This site on the HTH hxlR-type domain-containing protein posed a problem of mixed chemistry. Its largely helical surface set several glutamates alongside an arginine, a lysine and a few leucines. Burying a charge costs it contact with water, so a binder had to offer polar partners while also covering the hydrocarbon nearby.

Target sequence: MGDRWKMLIVRDLLERTMRFGELQRSVGHISQKVLTQHLRALEESGLVHREVYAEVPPRVEYSLTELGRTLKPIHDTMAAWGNLYKKEISKA

Starting antibody Fv: VH: QVQLVQSGAEVKKPGASVKVSCKAFGYTDTRGFMHWVRQAPGQGLEWVGWIYIGSGGTNYAQKFQGRVTMTRDTSISTAYMELSRLRSDDTAVYYCARSSKYYPGFSIWGQGTMVTVSS VL: DIQMTQSPSSVSASVGDRVTIACRASESVGRWLNWYQQRPGKAPQLLIYAASNLQSGVPSRFSGSGSGTDFTLTINSLQPEDFATYYCQQDYDLPLTFGGGTKLEIK

Predicted starting complex, target first:
Amino acid sequence: MGDRWKMLIVRDLLERTMRFGELQRSVGHISQKVLTQHLRALEESGLVHREVYAEVPPRVEYSLTELGRTLKPIHDTMAAWGNLYKKEISKA
Amino acid sequence: QVQLVQSGAEVKKPGASVKVSCKAFGYTDTRGFMHWVRQAPGQGLEWVGWIYIGSGGTNYAQKFQGRVTMTRDTSISTAYMELSRLRSDDTAVYYCARSSKYYPGFSIWGQGTMVTVSS
Amino acid sequence: DIQMTQSPSSVSASVGDRVTIACRASESVGRWLNWYQQRPGKAPQLLIYAASNLQSGVPSRFSGSGSGTDFTLTINSLQPEDFATYYCQQDYDLPLTFGGGTKLEIK
Repeated sequence: MGDRWKMLIVRDLLERTMRFGELQRSVGHISQKVLTQHLRALEESGLVHREVYAEVPPRVEYSLTELGRTLKPIHDTMAAWGNLYKKEISKA
Repeated sequence: QVQLVQSGAEVKKPGASVKVSCKAFGYTDTRGFMHWVRQAPGQGLEWVGWIYIGSGGTNYAQKFQGRVTMTRDTSISTAYMELSRLRSDDTAVYYCARSSKYYPGFSIWGQGTMVTVSS
Repeated sequence: DIQMTQSPSSVSASVGDRVTIACRASESVGRWLNWYQQRPGKAPQLLIYAASNLQSGVPSRFSGSGSGTDFTLTINSLQPEDFATYYCQQDYDLPLTFGGGTKLEIK
């Protein structure tokens, strides 16, 4: 289950850098606690970078590292298969 | 302050191979990629491929597949690109390049190595 | 492969002018678009990463914009040292690809 959430987070960060709230809304149906847990794990794994900008209030952004972006082929393969399957089951 | 220093210019005959080295100074992290980019005289930039320094995993542009081999020796902070079965249109300056640890874009470049392939 | 098309291929302008260089991707690259400057006889240098982020040490007269397929590099108040060739480059999908370059000549 944790790997599913991590894949959705990676999917969204493949497109751009996001703040926590943007990412929570984009992933959907994920609690703040669960999102925090997975972002921490992704950062510790070297796949996500967390940047804090010293503003008032502080701005925090998440992005994929160069290593994290190498997950793109895996994501694209899974997305292509999922789209094919959706078309197949919608033929009813 | 990461600095990339490449091996010197080479002159080769068609059919030969060339191996260019790229040594990193000030480098502290093996979790990164070394990219190779070439530029024929008077022409644009062309990506050759990358090697992940940590594992040695590679990805090559299709036109070089089967002719290029990228390796690294982490004990001396050096990456290598070998191009075989050289032909005259392989004449180019070959660069090694890296991104910073956290941000995209090749912010760190070697000085380039001129490889000339002539009869 | 994602093809990157730059226009114009060359431009001639005066010191103080505003110059705009376009880069178009054959398919969306999101914001994964970088800009480089290359002076004659030198290695390329990163100007802009991720469409609009100015690389450290790059003068503020340089700016980048765009997302998806259409991107622009703008040089405000052109200086003599800006004589160079400019390349866009996508790092969204493999193989990484560069635009054909735009040569900027100072009148």

All structures and effects on binding described here were computed, not measured. Residues were numbered sequentially along each chain, and those labelled VH or VL belong to the antibody. Each step introduced mutations into the parent, the best design up to that point.

## Step 1: VH 52 and 104

VH p.Tyr52Val/p.Pro104Glu ranked far worse than the starting design. In the parent, VH Tyr52 of CDR-H2 lay against target Leu67, while VH Pro104 of CDR-H3 only grazed target Arg69. The variant could not be placed reliably on the target. Valine may have been too short to cover the leucine, or losing the rigid proline may have loosened the loop.

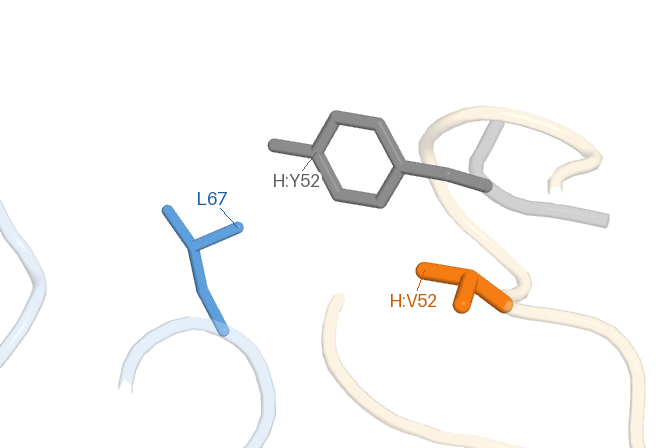
VH p.Tyr52Val beside target Leu67, with the old side chain in gray, the new one in orange and the target in blue. In every panel, a dashed line is a polar contact in that particular model; the text counts only contacts that most of the models share.

## Step 2: VL 92 and 93

VL p.Tyr92Lys/p.Asp93Trp was predicted to impair binding severely. In CDR-L3, VL Tyr92 had hydrogen-bonded to target Glu15 and rested on target Lys72, which also formed a salt bridge with VL Asp93. No dependable model of the new complex emerged. Removing the acid while adding a positive charge near that lysine plausibly outweighed any relief of repulsion between VL Asp93 and target Asp76.

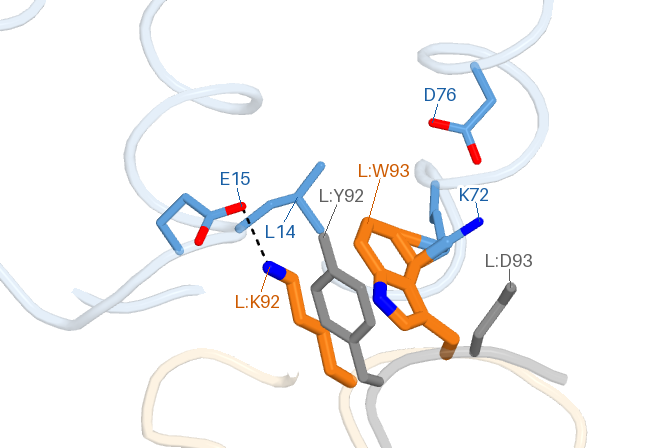
VL p.Tyr92Lys/p.Asp93Trp with target Leu14, Glu15, Lys72 and Asp76.

## Step 3: VH 31 and VL 32

The variant VH p.Arg31Asn/VL p.Trp32Asn was expected to be a weaker binder. VH Arg31 of CDR-H1 had merely brushed target Glu44, Ser45 and Gly46. VL Trp32 of CDR-L1 had done more, covering target Leu14 and Arg69 and hydrogen-bonding to the leucine's backbone. Losing that broad ring seemed the likelier cause, although the mutations were not separated and the variant's placement was uncertain.

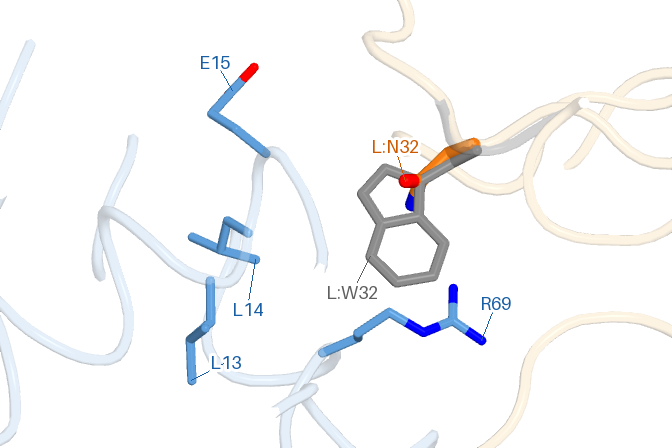
VL p.Trp32Asn overlaid on the parent's pose, near target Leu14, Glu15 and Arg69.

## Step 4: VH 102 and 106

VH p.Tyr102His/p.Phe106Leu left predicted binding about the same, and the parent was retained. Like the tyrosine before it, VH His102 sat against target His49, and it added a hydrogen bond to that residue. VH position 106 made no persistent target contact in either form. An extra hydrogen bond need not bring a net gain, since it replaces bonds to water.

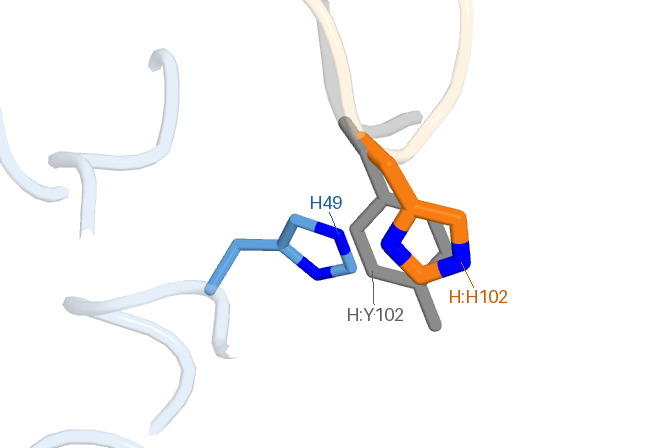
VH p.Tyr102His next to target His49.

## Step 5: VH 52 and 99

VH p.Tyr52Thr/p.Ser99Ile ranked far worse. The mutations removed both the ring covering target Leu67 and the VH Ser99 hydroxyl that had hydrogen-bonded to target Glu66. Isoleucine could offer that carboxylate no polar partner, and threonine, like valine earlier, lacked tyrosine's reach. Either loss could have explained why no convincing binding arrangement was found.

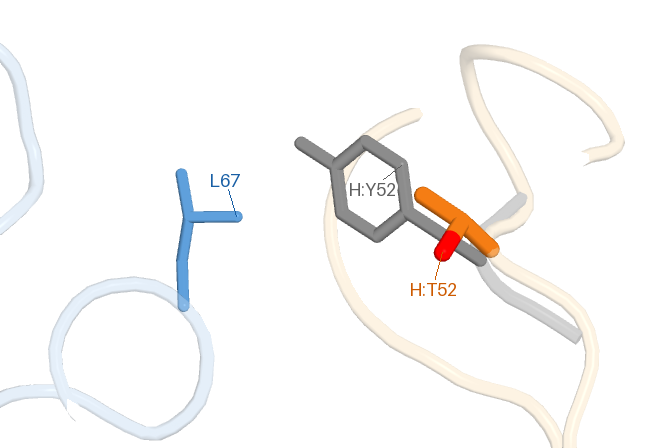
VH p.Tyr52Thr superimposed on the parent's pose, beside target Leu67.

## Step 6: VL 30

VL p.Gly30Arg was predicted to improve binding. Glycine at this CDR-L1 position had scarcely reached target Glu15, whereas arginine lay along the glutamate and formed a salt bridge with it. The hydrogen bond from VL Tyr92 to the same glutamate disappeared, but the charge pair apparently more than repaid that loss. This variant became the parent.

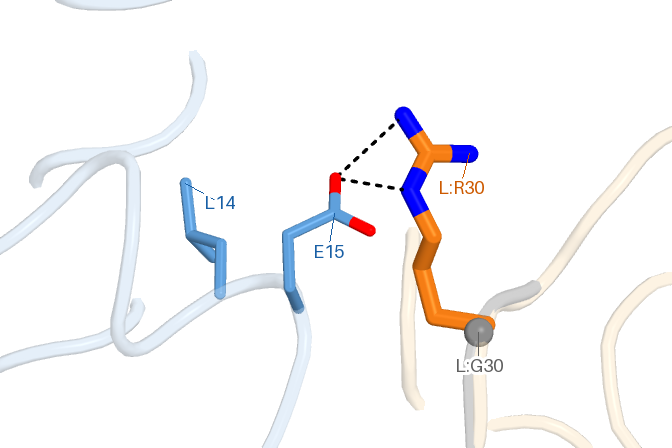
VL p.Gly30Arg with target Leu14 and Glu15.

## Step 7: VH 34 and VL 92

Against the new parent, VH p.Met34Ile/VL p.Tyr92Trp ranked far worse. VH Met34 had made no lasting contact with the target, while VL Tyr92 had leaned on target Lys72. The variant's position was too uncertain for its contacts to explain the result. The larger ring may have fitted poorly, or the branched isoleucine may have disturbed the support beneath CDR-H1.

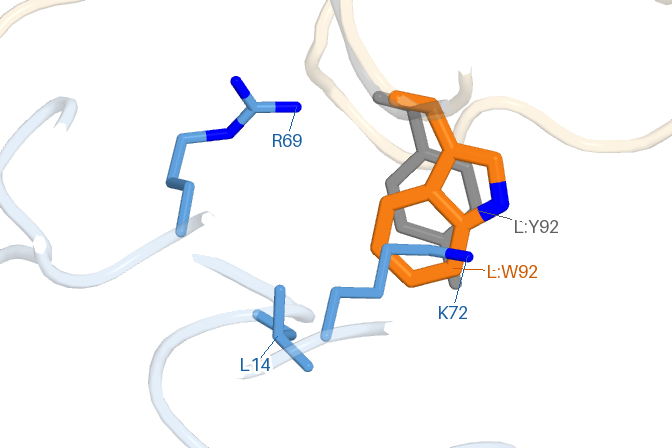
VL p.Tyr92Trp laid onto the parent's pose, among target Leu14, Arg69 and Lys72.

## Step 8: VH 33 and VL 30

With VH p.Phe33Tyr/VL p.Arg30Phe, the antibody was expected to be a much weaker binder. VH Phe33 had nestled against target Glu66, Leu67 and Thr70, where an added hydroxyl might have been hard to accommodate. Phenylalanine at VL 30 could not preserve the salt bridge to target Glu15. No trustworthy pose was obtained, and neither mutation could be blamed alone.

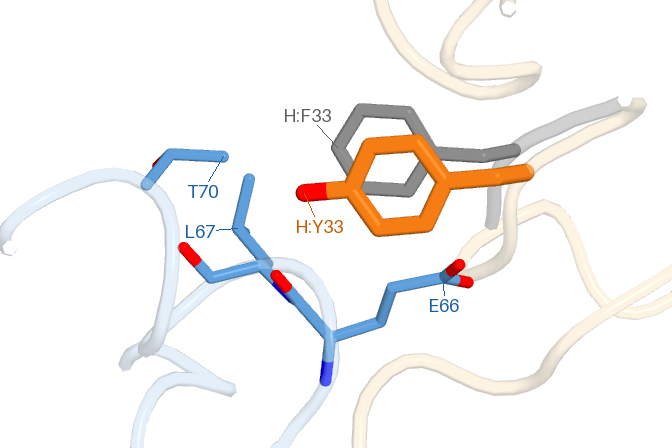
VH p.Phe33Tyr overlaid on the parent's pose, with target Glu66, Leu67 and Thr70.

## Step 9: VL 31 and 92

VL p.Arg31Ser/p.Tyr92Trp was predicted to impair binding. Serine at VL 31 gave up the arginine's glancing contacts with target Glu15 and Arg16. VL Trp92 stayed on target Lys72 and also reached target Leu14, while VH Tyr103 gained contact with target His49. Touching more of the target thus did not guarantee a better design.

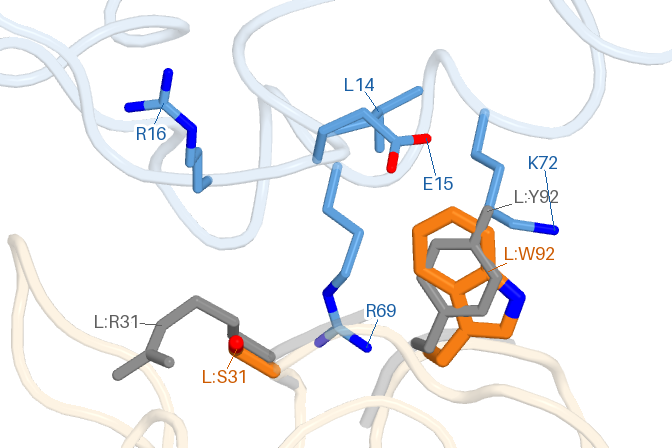
VL p.Arg31Ser/p.Tyr92Trp with target Leu14, Glu15, Arg16, Arg69 and Lys72.

## Step 10: VL 92

On its own, VL p.Tyr92Trp ranked worse than the parent. The indole again added target Leu14 to the existing contact with target Lys72, so the contacts did not explain the decline. This single mutation could have accounted for much of step 9, and it suggested that VH p.Met34Ile had contributed to the steeper fall in step 7.

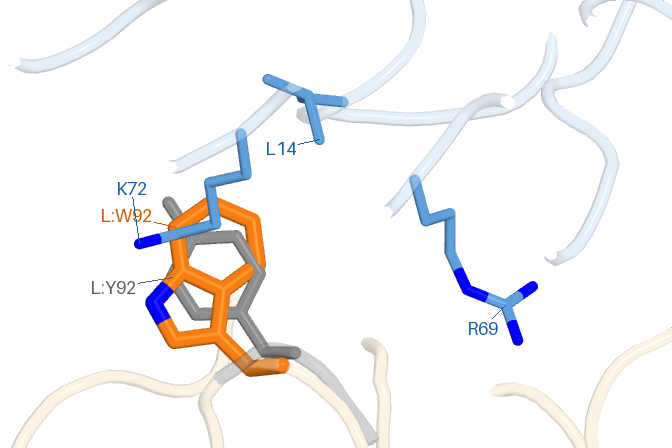
VL p.Tyr92Trp among target Leu14, Arg69 and Lys72.

## Step 11: VH 33 and VL 92

VH p.Phe33Arg/VL p.Tyr92Met was predicted to impair binding greatly. Flexible chains replaced the rings that had rested on the patch around target Leu67 and on target Lys72, and the complex could no longer be modelled with confidence. Although target Glu66 offered arginine a possible partner, a charge probably suited the neighboring leucine poorly. The methionine's share remained unknown.

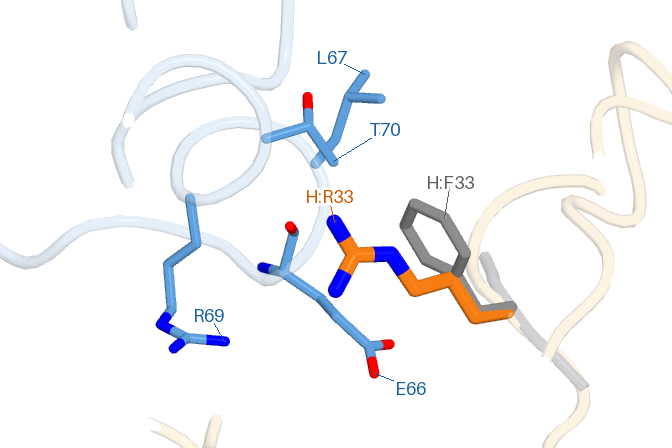
VH p.Phe33Arg superimposed on the parent's pose, near target Glu66, Leu67, Arg69 and Thr70.

## Step 12: VH 31 and 35

VH p.Arg31Lys/p.His35Asn ranked far worse. In this parent, VH Arg31 hydrogen-bonded to the backbone of target Ser45, and VH His35 to target Glu66. Both replacements could still donate hydrogen bonds, yet the variant found no well-defined placement. Such bonds depend on distance and angle, so similar polarity may not have made up for altered geometry.

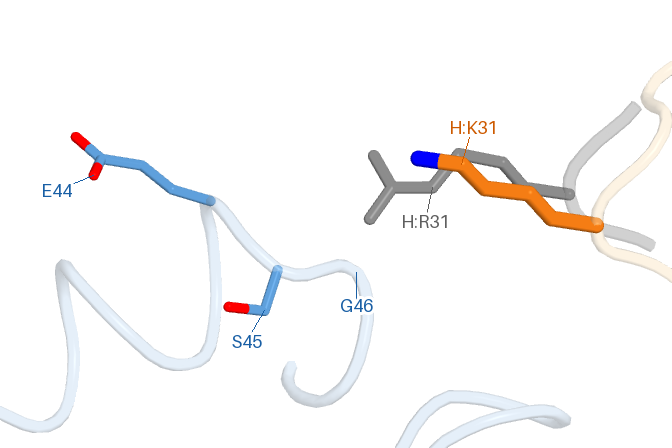
VH p.Arg31Lys beside target Glu44, Ser45 and Gly46.

## Step 13: VH 35 and 102

The variant VH p.His35Arg/p.Tyr102Ser was expected to be a far weaker binder. It lacked both the histidine that had bonded to target Glu66 and the ring that had covered target His49, and its binding mode was unresolved. Arginine may have been too long despite its complementary charge. At VH 102, serine offered no flat surface, unlike the histidine tolerated in step 4.

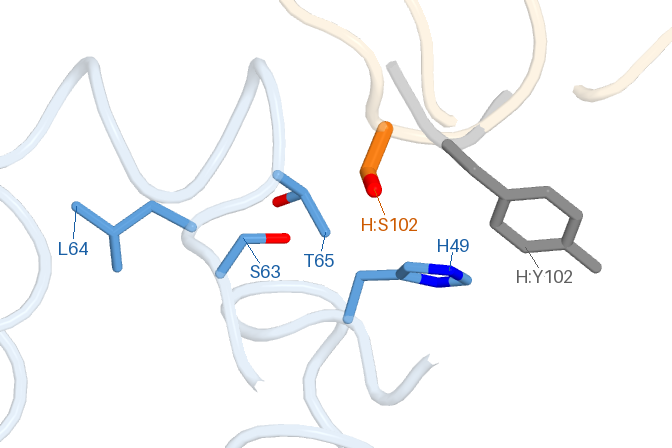
VH p.Tyr102Ser with target His49, Ser63, Leu64 and Thr65.

## Step 14: VL 93

VL p.Asp93Asn was predicted to impair binding sharply. The aspartate had formed a salt bridge with target Lys72, whereas asparagine held no stable target contact. The bond from VH Arg31 to the backbone of target Ser45 also vanished. Because this lone mutation nearly preserved size and shape, it pointed to the negative charge as the important property.

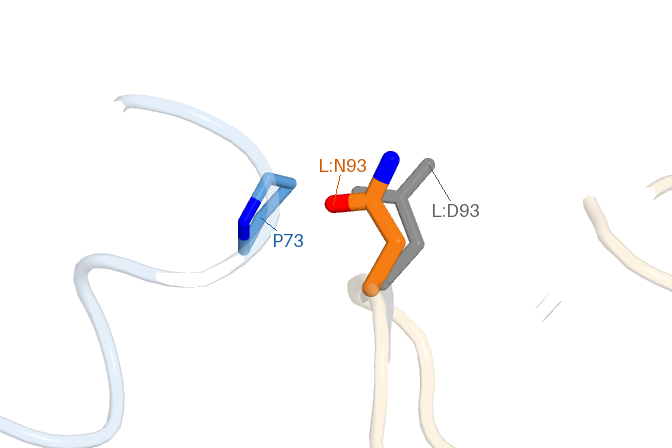
VL p.Asp93Asn near target Pro73, with the parent laid onto the variant's pose.

## Step 15: VL 32 and 92

VL p.Trp32Phe/p.Tyr92Trp was expected to be a stronger binder, and it became the parent. VL Phe32 kept the contact with target Arg69, lost the hydrogen bond to the backbone of target Leu14, and now met target Glu15. VL Trp92 lay against target Glu15 as well as Lys72. Elsewhere, VL Arg30 no longer lay along target Glu15 but kept its salt bridge, and VH Arg31 lost its bond to target Ser45.

The tryptophan that had ranked worse alone was therefore acceptable beside a smaller residue at VL 32. Perhaps two indoles had crowded each other, and phenylalanine made room. VL p.Trp32Phe was never tried alone, so whether it needed its partner remained open.

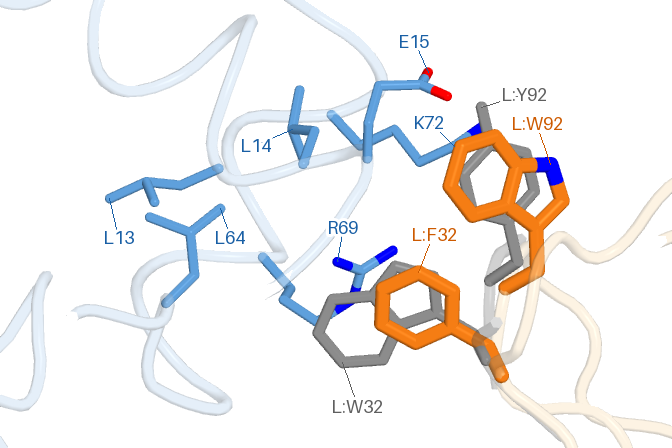
VL p.Trp32Phe/p.Tyr92Trp with target Leu14, Glu15, Arg69 and Lys72.

## Step 16: VH 103

VH p.Tyr103Phe ranked worse than this parent. The tyrosine had hydrogen-bonded to target Glu51, whereas phenylalanine merely rested against it. VL Phe32 gained contact with target Leu14, but this apparently did not compensate for depriving a carboxylate of its hydroxyl partner.

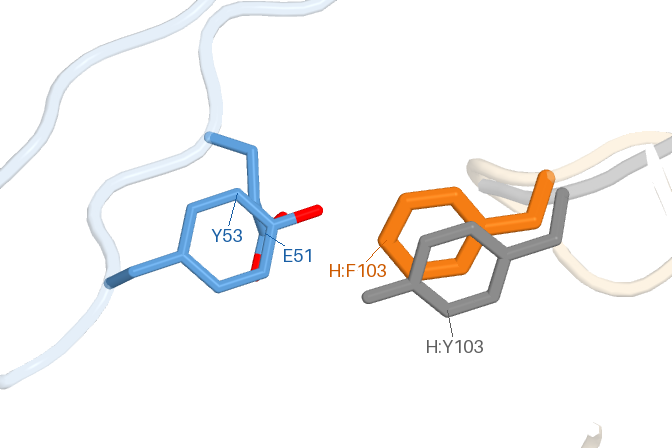
VH p.Tyr103Phe beside target Glu51 and Tyr53.

## The resulting design and the target's preferences

The best design came from step 15 and carried VL p.Gly30Arg/p.Trp32Phe/p.Tyr92Trp, with VH unchanged. It ranked far better than the start, and its interface was predicted with moderate confidence.

Final sequence: VH: QVQLVQSGAEVKKPGASVKVSCKAFGYTDTRGFMHWVRQAPGQGLEWVGWIYIGSGGTNYAQKFQGRVTMTRDTSISTAYMELSRLRSDDTAVYYCARSSKYYPGFSIWGQGTMVTVSS VL: DIQMTQSPSSVSASVGDRVTIACRASESVRRFLNWYQQRPGKAPQLLIYAASNLQSGVPSRFSGSGSGTDFTLTINSLQPEDFATYYCQQDWDLPLTFGGGTKLEIK

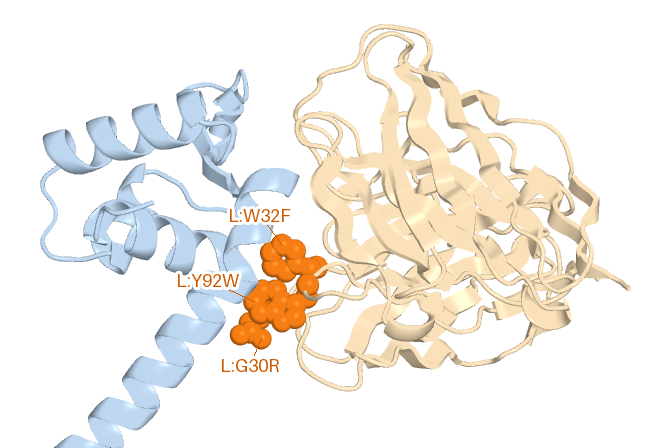
The whole final complex, with the target in pale blue, the antibody in pale orange and the side chains that differ from the start as orange spheres.

In VL, the predictions favored complementary charges: arginine at position 30 for target Glu15, and aspartate at position 93 for target Lys72. They also favored aromatic rings of compatible size, with VL Phe32 and Trp92 together covering target Glu15, Arg69 and Lys72.

In VH, they favored keeping the Tyr103 hydroxyl for target Glu51. Paired mutations gave less direct support for VH Phe33 and Tyr52 over target Leu67, for the compact donors VH His35 and Ser99 at target Glu66, and for a ring at VH 102 against target His49. VH Arg31, which ended up bonded to the backbone of target Glu44, was likewise changed only in pairs.

The predictions argued against neutralizing VL 93, placing tryptophan at both VL 32 and 92, and combinations that replaced interface rings with small or charged side chains. Overall, they favored a binder that met this target's charges with well-placed partners and covered the surface between them with rings that fitted together.